Client: One arginine stands out on my target, reaching from a helix to meet both a helix and a loop of my 64-residue minibinder. The target is the reductase component of 4-nitrophenol 4-monooxygenase/4-nitrocatechol 2-monooxygenase from Hyphomicrobiales.

Target: MPPDALKSAFAQIPTSVAVVTTGSGSERYGATVGTLTALSLGPPMLMFAMKQTSSLLQRLEVGRPVGINVLAAHQHDIARRFATPGIDRFGDTRWWEEHALPRIDETLLWIAARVRDQLPLGDHMLVTAIIEHTQTEDLAPLVFWRRGFSAISNDRGV

Starting binder: DEEEEFFKNASPEARRLFRKYGKTPKAGRFVDRFYRRNPDKGLDFDLELVPDEEEWEAFVKAFQ

Predicted structure:
Amino acid sequence: MPPDALKSAFAQIPTSVAVVTTGSGSERYGATVGTLTALSLGPPMLMFAMKQTSSLLQRLEVGRPVGINVLAAHQHDIARRFATPGIDRFGDTRWWEEHALPRIDETLLWIAARVRDQLPLGDHMLVTAIIEHTQTEDLAPLVFWRRGFSAISNDRGV
Amino acid sequence: DEEEEFFKNASPEARRLFRKYGKTPKAGRFVDRFYRRNPDKGLDFDLELVPDEEEWEAFVKAFQ
Repeated sequence: MPPDALKSAFAQIPTSVAVVTTGSGSERYGATVGTLTALSLGPPMLMFAMKQTSSLLQRLEVGRPVGINVLAAHQHDIARRFATPGIDRFGDTRWWEEHALPRIDETLLWIAARVRDQLPLGDHMLVTAIIEHTQTEDLAPLVFWRRGFSAISNDRGV
Repeated sequence: DEEEEFFKNASPEARRLFRKYGKTPKAGRFVDRFYRRNPDKGLDFDLELVPDEEEWEAFVKAFQ
């Protein structure tokens, strides 16, 4: 299959948008992913995937704390910042340390977790993590679809 | 390499300026402002940012 045809097919899959964070103080780091998936209720687990060459992956050894910041519809600037290499991703972002992890303000869902597995699959690494804490907000999610950001209704009254 | 793909369409001048000024608050605000005006640029299907020549030219103009 031609690579461009496959990329176009993958673009039809809508995804959530999350910023995965790790480290504290000057070691803080974060990167945007579109592969976050709920995995298990017992034990409570999530998963996400990133290219095996990703700088974030080198900071996510098994046993390391990891933060998951599921972005709300208004946070598309943050999504792009954390996808941009070589800029100060945290500089104009409201965040604080929670559980020794960078937590981004006003996200739909905050998860504090701990890396359990790294599994090489194709050109990616699948990372699984045990969930330790969650906090949700009543906000509409940021969605990535057809190479653009979208939102869906936050209509809890339906 | 993640960095190699990011700079794929950057001129030598664009690459030099970005390495010099990329960590500054001005660069972050430029990125925000540019993509607010160009919401469908920059991102591939997997949320990787690969700026095109127009984006790099805009950066150079702002930081030269």

Consultant: That is the target's Arg80. Every structure and outcome here comes from computation, not measurement.

Client: What does asparagine in place of the binder's Asp44 do?

Consultant: It ranks far worse. This loop aspartate forms salt bridges with target Lys7 and Arg147, and the mutant has no reliable predicted placement. Asparagine is similar in size but neutral, so the charge probably matters.

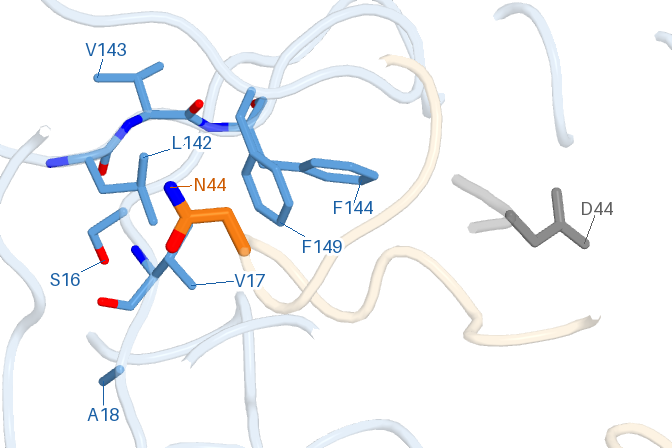
Asparagine (orange) in place of Asp44 (gray), overlaid on the earlier pose, with target Val17, Phe144 and Phe149 in blue. These views use one predicted model apiece and draw its polar contacts as dashes; the discussion ignores those that don't recur across predictions.

Client: And leucine in place of Phe45?

Consultant: Affinity is expected to fall sharply. The loop's phenylalanine rests against target Lys7, Phe10 and Ala11; with leucine, the binder's position is uncertain. That helical patch may need a broad aromatic face.

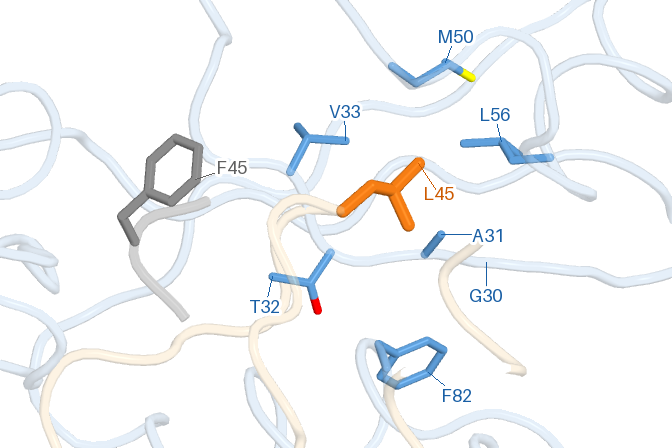
Leucine in place of Phe45, overlaid on the earlier pose, with target Thr32, Met50 and Phe82.

Client: Valine in place of Leu47?

Consultant: This mutant ranks much worse. Leu47, in the same loop, reaches target Thr32, Phe144 and Phe149. Valine yields no dependable complex, perhaps because it is too short for that largely hydrophobic surface.

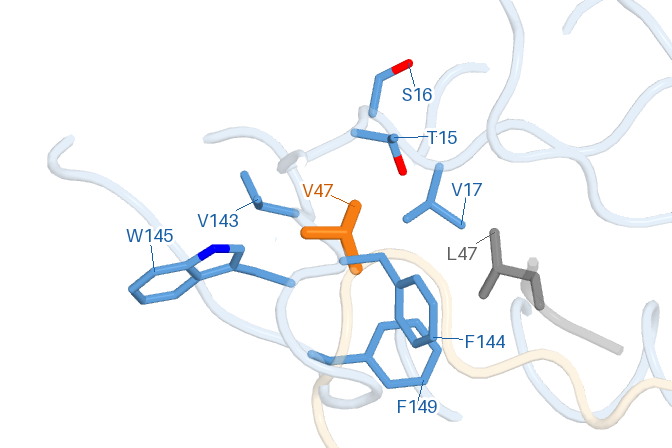
Valine in place of Leu47, overlaid on the earlier pose, with target Val17, Phe144 and Phe149.

Client: What about tryptophan in place of Pro39?

Consultant: It ranks far worse. The proline's backbone hydrogen-bonds to target Arg80, whereas the mutant cannot be placed with confidence. Proline's rigidity may shape the loop for that bond.

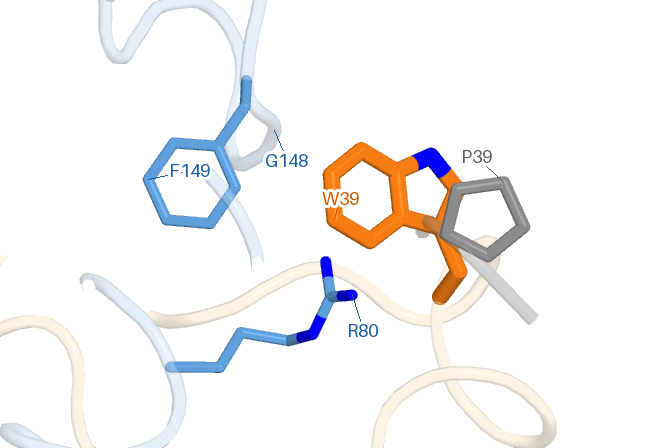
Tryptophan in place of Pro39, with target Arg80, Gly148 and Phe149.

Client: Arginine in place of Glu5?

Consultant: That ranks better and becomes the working design. Glu5, in the first helix, has no consistent target contact. Arginine sits near target Lys51, a like charge, but binder Asp46 gains a salt bridge to that lysine and binder Glu2 a hydrogen bond to target Ser55. The benefit may be indirect.

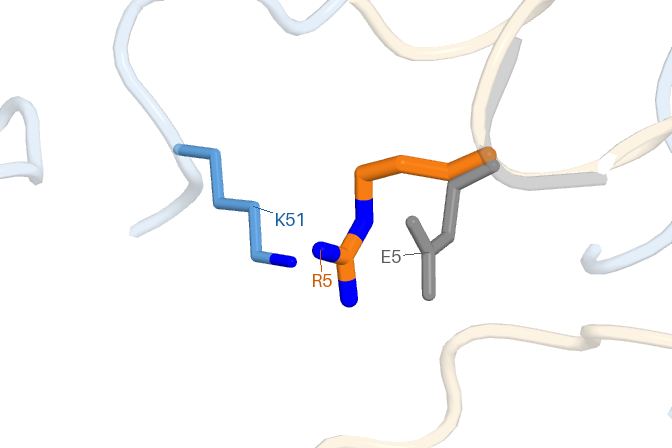
Arginine in place of Glu5, with target Lys51.

Client: How does glutamate in place of Gly28 compare with that working design?

Consultant: It is expected to reduce affinity greatly. This third-helix glycine hydrogen-bonds through its backbone to target Arg81, and the mutant has no settled placement. An acid may be unwelcome near target Asp92.

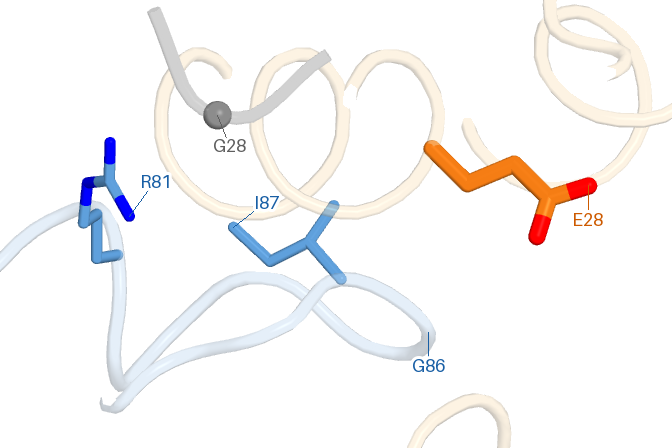
Glutamate in place of Gly28, overlaid on the earlier pose, with target Arg81, Gly86 and Ile87.

Client: And asparagine in place of Asp44, now that the binder has Arg5?

Consultant: Again it ranks far worse. No trustworthy complex emerges, reinforcing the inference that the bridges to target Lys7 and Arg147 anchor the loop.

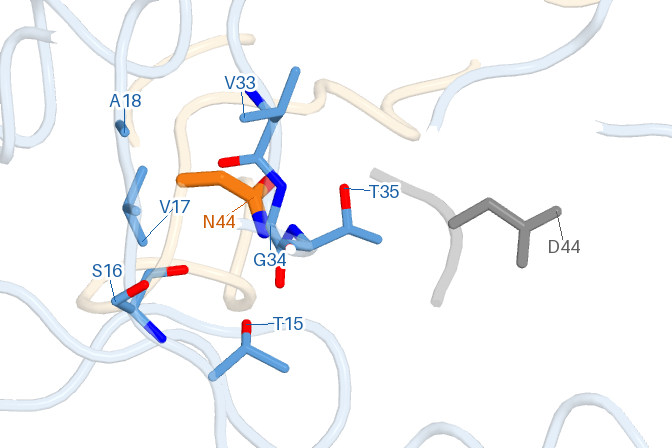
Asparagine in place of Asp44, overlaid on the earlier pose, with target Val17, Val33 and Gly34.

Client: Leucine in place of Tyr35?

Consultant: A large reduction in affinity is predicted. Tyr35, on the third helix, lies against target Arg80, while leucine leaves the docking unresolved. A flat ring plausibly suits arginine better than a branched chain does.

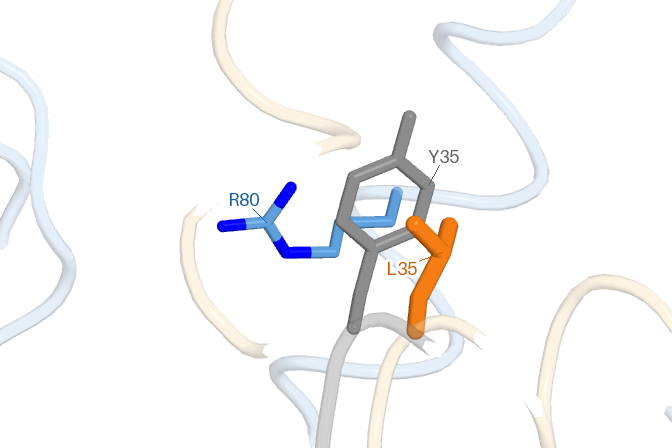
Leucine in place of Tyr35, overlaid on the earlier pose, with target Arg80.

Client: Aspartate in place of Gly22?

Consultant: It ranks much worse. This loop glycine only grazes target Gly86, Ile87 and Asp88, and the mutant's placement is unreliable. The binder's loop may need glycine's small size or backbone freedom.

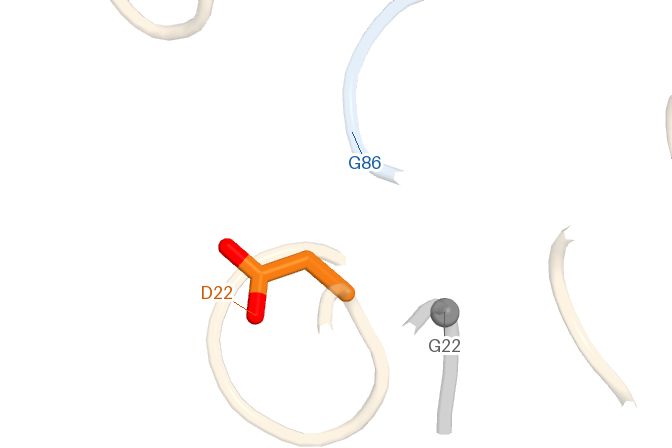
Aspartate in place of Gly22, with target Gly86.

Client: What about alanine in place of Val31, asparagine in place of Arg36, asparagine in place of Asp40 and arginine in place of Glu48?

Consultant: Together they rank far worse, with no convincing complex. Val31 and Asp40 have only marginal contacts, but Arg36 pairs with target Asp77 and Glu48 with target Lys51. Losing those salt bridges could explain it, though no single change can be blamed.

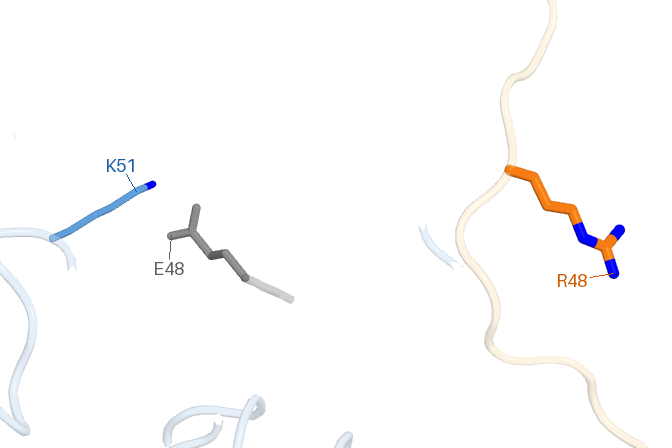
Arginine in place of Glu48, overlaid on the earlier pose, with target Lys51.

Client: What about tryptophan in place of Phe18, phenylalanine in place of Leu43, isoleucine in place of Leu47 and phenylalanine in place of Glu55?

Consultant: The set is expected to enhance affinity and joins the working design. In the second helix, Phe18 touches target Gly86 and Ile87; tryptophan covers Thr84 and Ile87, and its ring NH allows a hydrogen bond to the target's Pro85 backbone. Phe43 keeps leucine's contacts with target Phe144 and Phe149, now ring against ring. Ile47 trades target Phe149 for Val17, and neither residue at binder position 55 steadily meets the target. The credit cannot be divided.

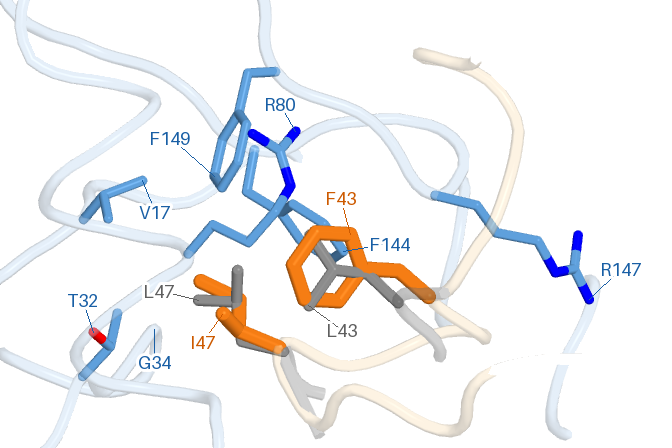
Isoleucine in place of Leu47 and phenylalanine in place of Leu43, with target Val17, Thr32, Phe144 and Phe149.

Client: Valine in place of Gly22?

Consultant: The mutant ranks far worse. Valine presses on target Gly86 and Ile87, which glycine merely brushes. Despite gains elsewhere, binder Trp18 loses its bond to target Pro85, and binder Asp46 its bridge to target Lys51. A side chain here may shift the whole binder.

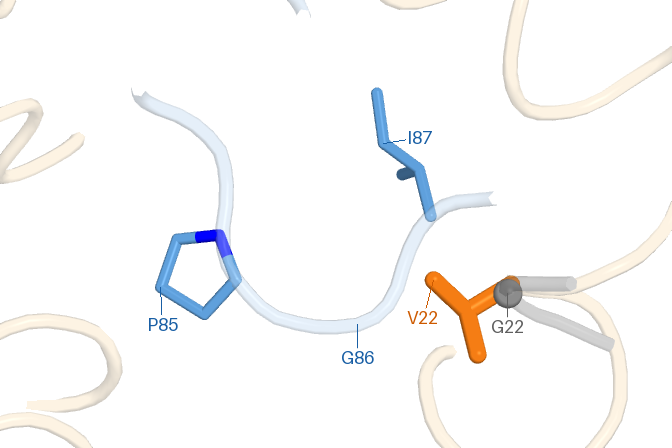
Valine in place of Gly22, with target Pro85, Gly86 and Ile87.

Client: Arginine in place of Gly28?

Consultant: This ranks better and is carried forward. Glycine now only skims target Arg81. Arginine lies along the target's Arg81, Gly91 and Asp92, hydrogen-bonding to the Gly91 backbone and forming a salt bridge with Asp92. Its long reach and charged, hydrogen-donating tip seem to suit this loop.

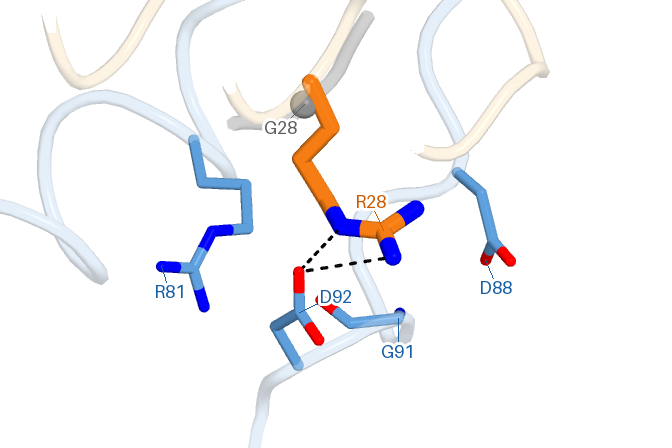
Arginine in place of Gly28, with target Arg81, Gly91 and Asp92.

Client: Leucine in place of Glu2?

Consultant: It ranks about the same, so the working design keeps Glu2. Hydrogen bonds to target Ser55 give way to a faint contact with target Lys51, suggesting those bonds are dispensable.

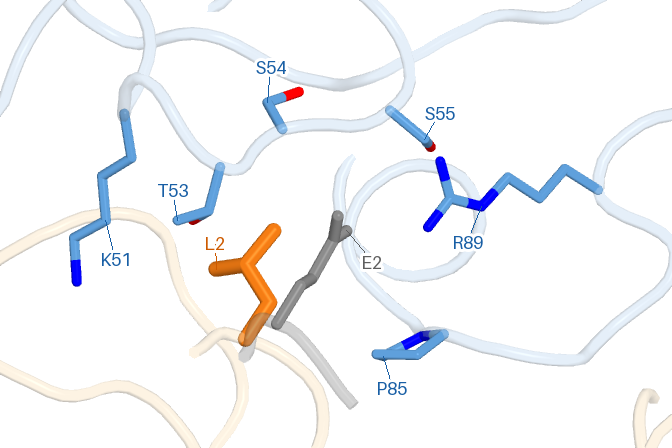
Leucine in place of Glu2, with target Lys51 and Ser55.

Client: And isoleucine in place of Phe6, valine in place of Gly22, aspartate in place of Tyr35 and tyrosine in place of Glu48?

Consultant: That combination is expected to reduce affinity greatly, and its placement is uncertain. It removes Phe6's ring from target Thr84 and Pro85, Tyr35's from target Arg80, and the acid facing target Lys51. Valine at 22 already ranks poorly alone, so the others' shares are unknown.

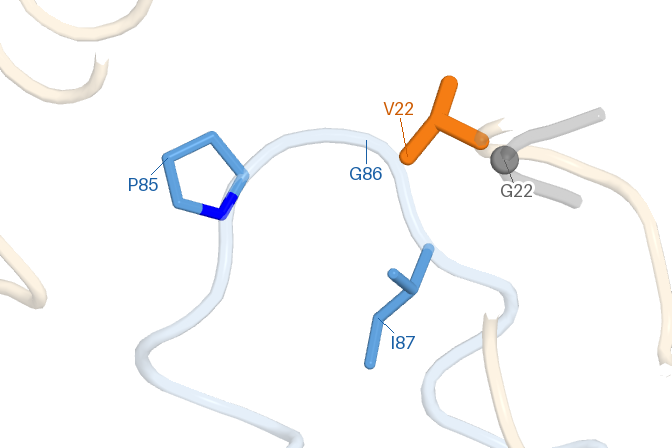
Valine in place of Gly22, with target Pro85, Gly86 and Ile87.

Client: How does leucine in place of Tyr35 fare in the present working design?

Consultant: It still ranks far worse. Leucine does touch target Arg80, but binder Trp18 loses its bond to target Pro85, and binder Phe45 its contact with target Lys7. Although other contacts appear, tyrosine seems to seat the binder better.

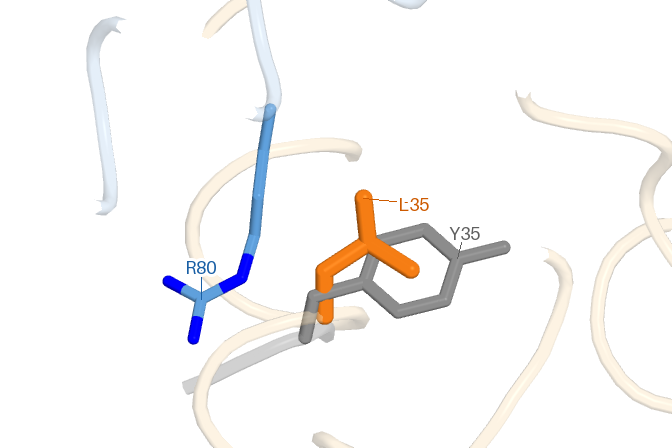
Leucine in place of Tyr35, with target Arg80.

Client: Lysine in place of Arg28?

Consultant: Predicted affinity drops steeply. Lysine touches target Asp92 but lacks arginine's salt bridge there and its hydrogen bond to target Gly91. Positive charge alone appears insufficient; arginine's forked tip can serve both partners.

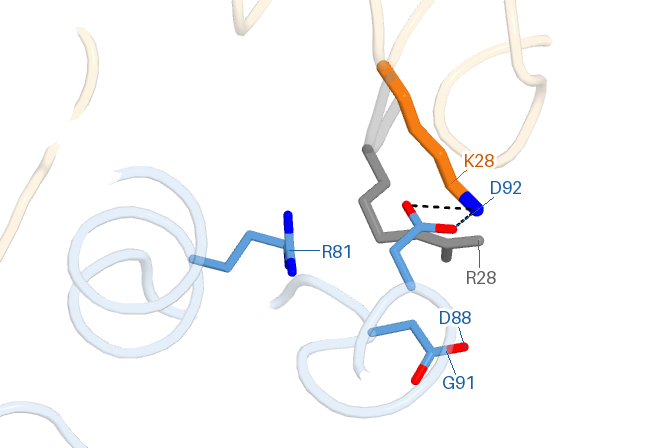
Lysine in place of Arg28, with target Arg81, Gly91 and Asp92.

Client: Serine in place of Lys23?

Consultant: It ranks much worse. Either loop residue only brushes target Gly86, Ile87 and Asp88, so local contacts don't explain it. Elsewhere, binder Arg28 loses some packing and binder Asp44 its bridge to target Arg147, which may contribute.

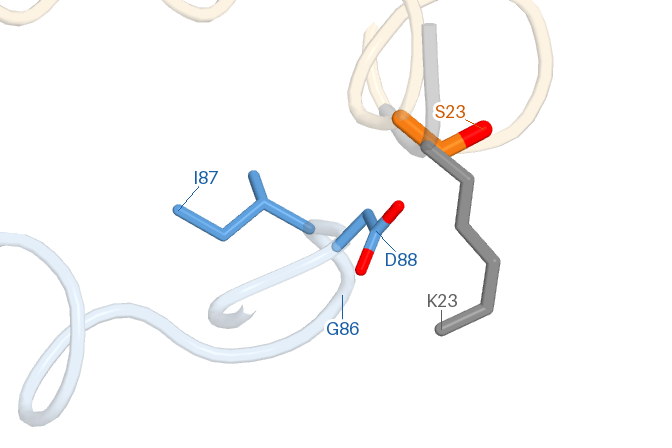
Serine in place of Lys23, with target Gly86, Ile87 and Asp88.

Client: Leucine in place of Ile47?

Consultant: The ranking is essentially unchanged, and isoleucine stays. Both meet the target's Val17, Thr32 and Phe144, with leucine reaching Phe149 instead of Gly34. Hydrophobic bulk seems to matter more than branching.

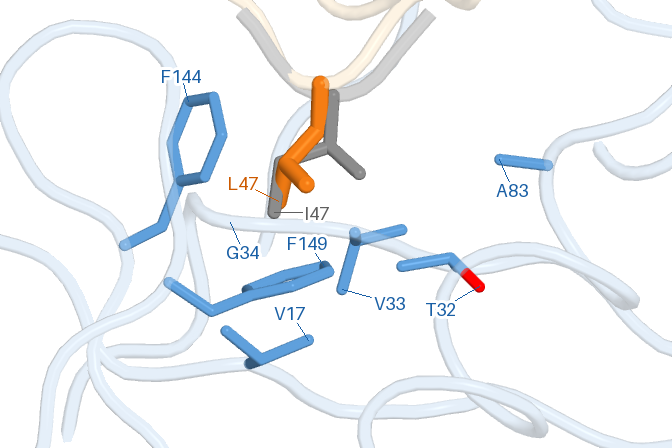
Leucine in place of Ile47, with target Val17, Thr32, Gly34, Phe144 and Phe149.

Client: Which design is best overall?

Consultant: The one carrying Arg5, Trp18, Arg28, Phe43, Ile47 and Phe55. It ranks far better than the start, and its interface is predicted with confidence.

Its sequence: DEEERFFKNASPEARRLWRKYGKTPKARRFVDRFYRRNPDKGFDFDIELVPDEEFWEAFVKAFQ

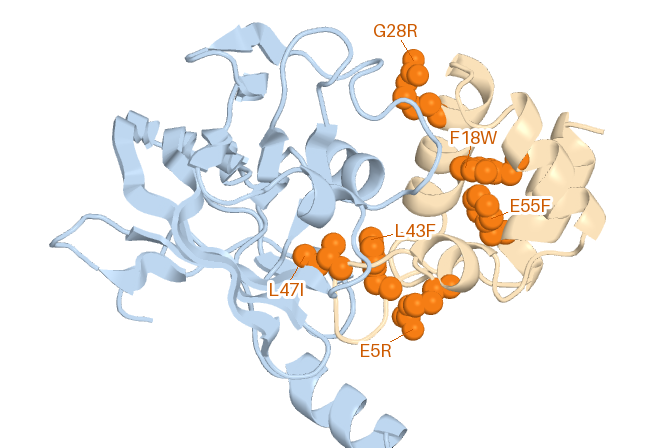
The final complex, with the target pale blue, the binder pale orange and side chains that differ from the start as orange spheres.

Client: So what does this target want from a binder?

Consultant: The predictions favor a loop mixing hydrophobic and acidic side chains: an aspartate at 44 for target Lys7 and Arg147, a ring at 45 for target Phe10, and leucine or isoleucine at 47 for target Thr32 and Phe144. On the third helix, they favor tyrosine at 35 against target Arg80 and arginine at 28 for target Gly91 and Asp92. The binder's Arg5 seems to help indirectly, while its Trp18 and Phe43 are supported only as part of a group.

They also favor keeping the binder's Gly22, Lys23 and Pro39 and, less certainly, its salt bridges to target Asp77 and Lys51. They argue against neutralizing position 44, shortening 47, swapping the rings at 35 or 45 for leucine, or putting glutamate or lysine at 28.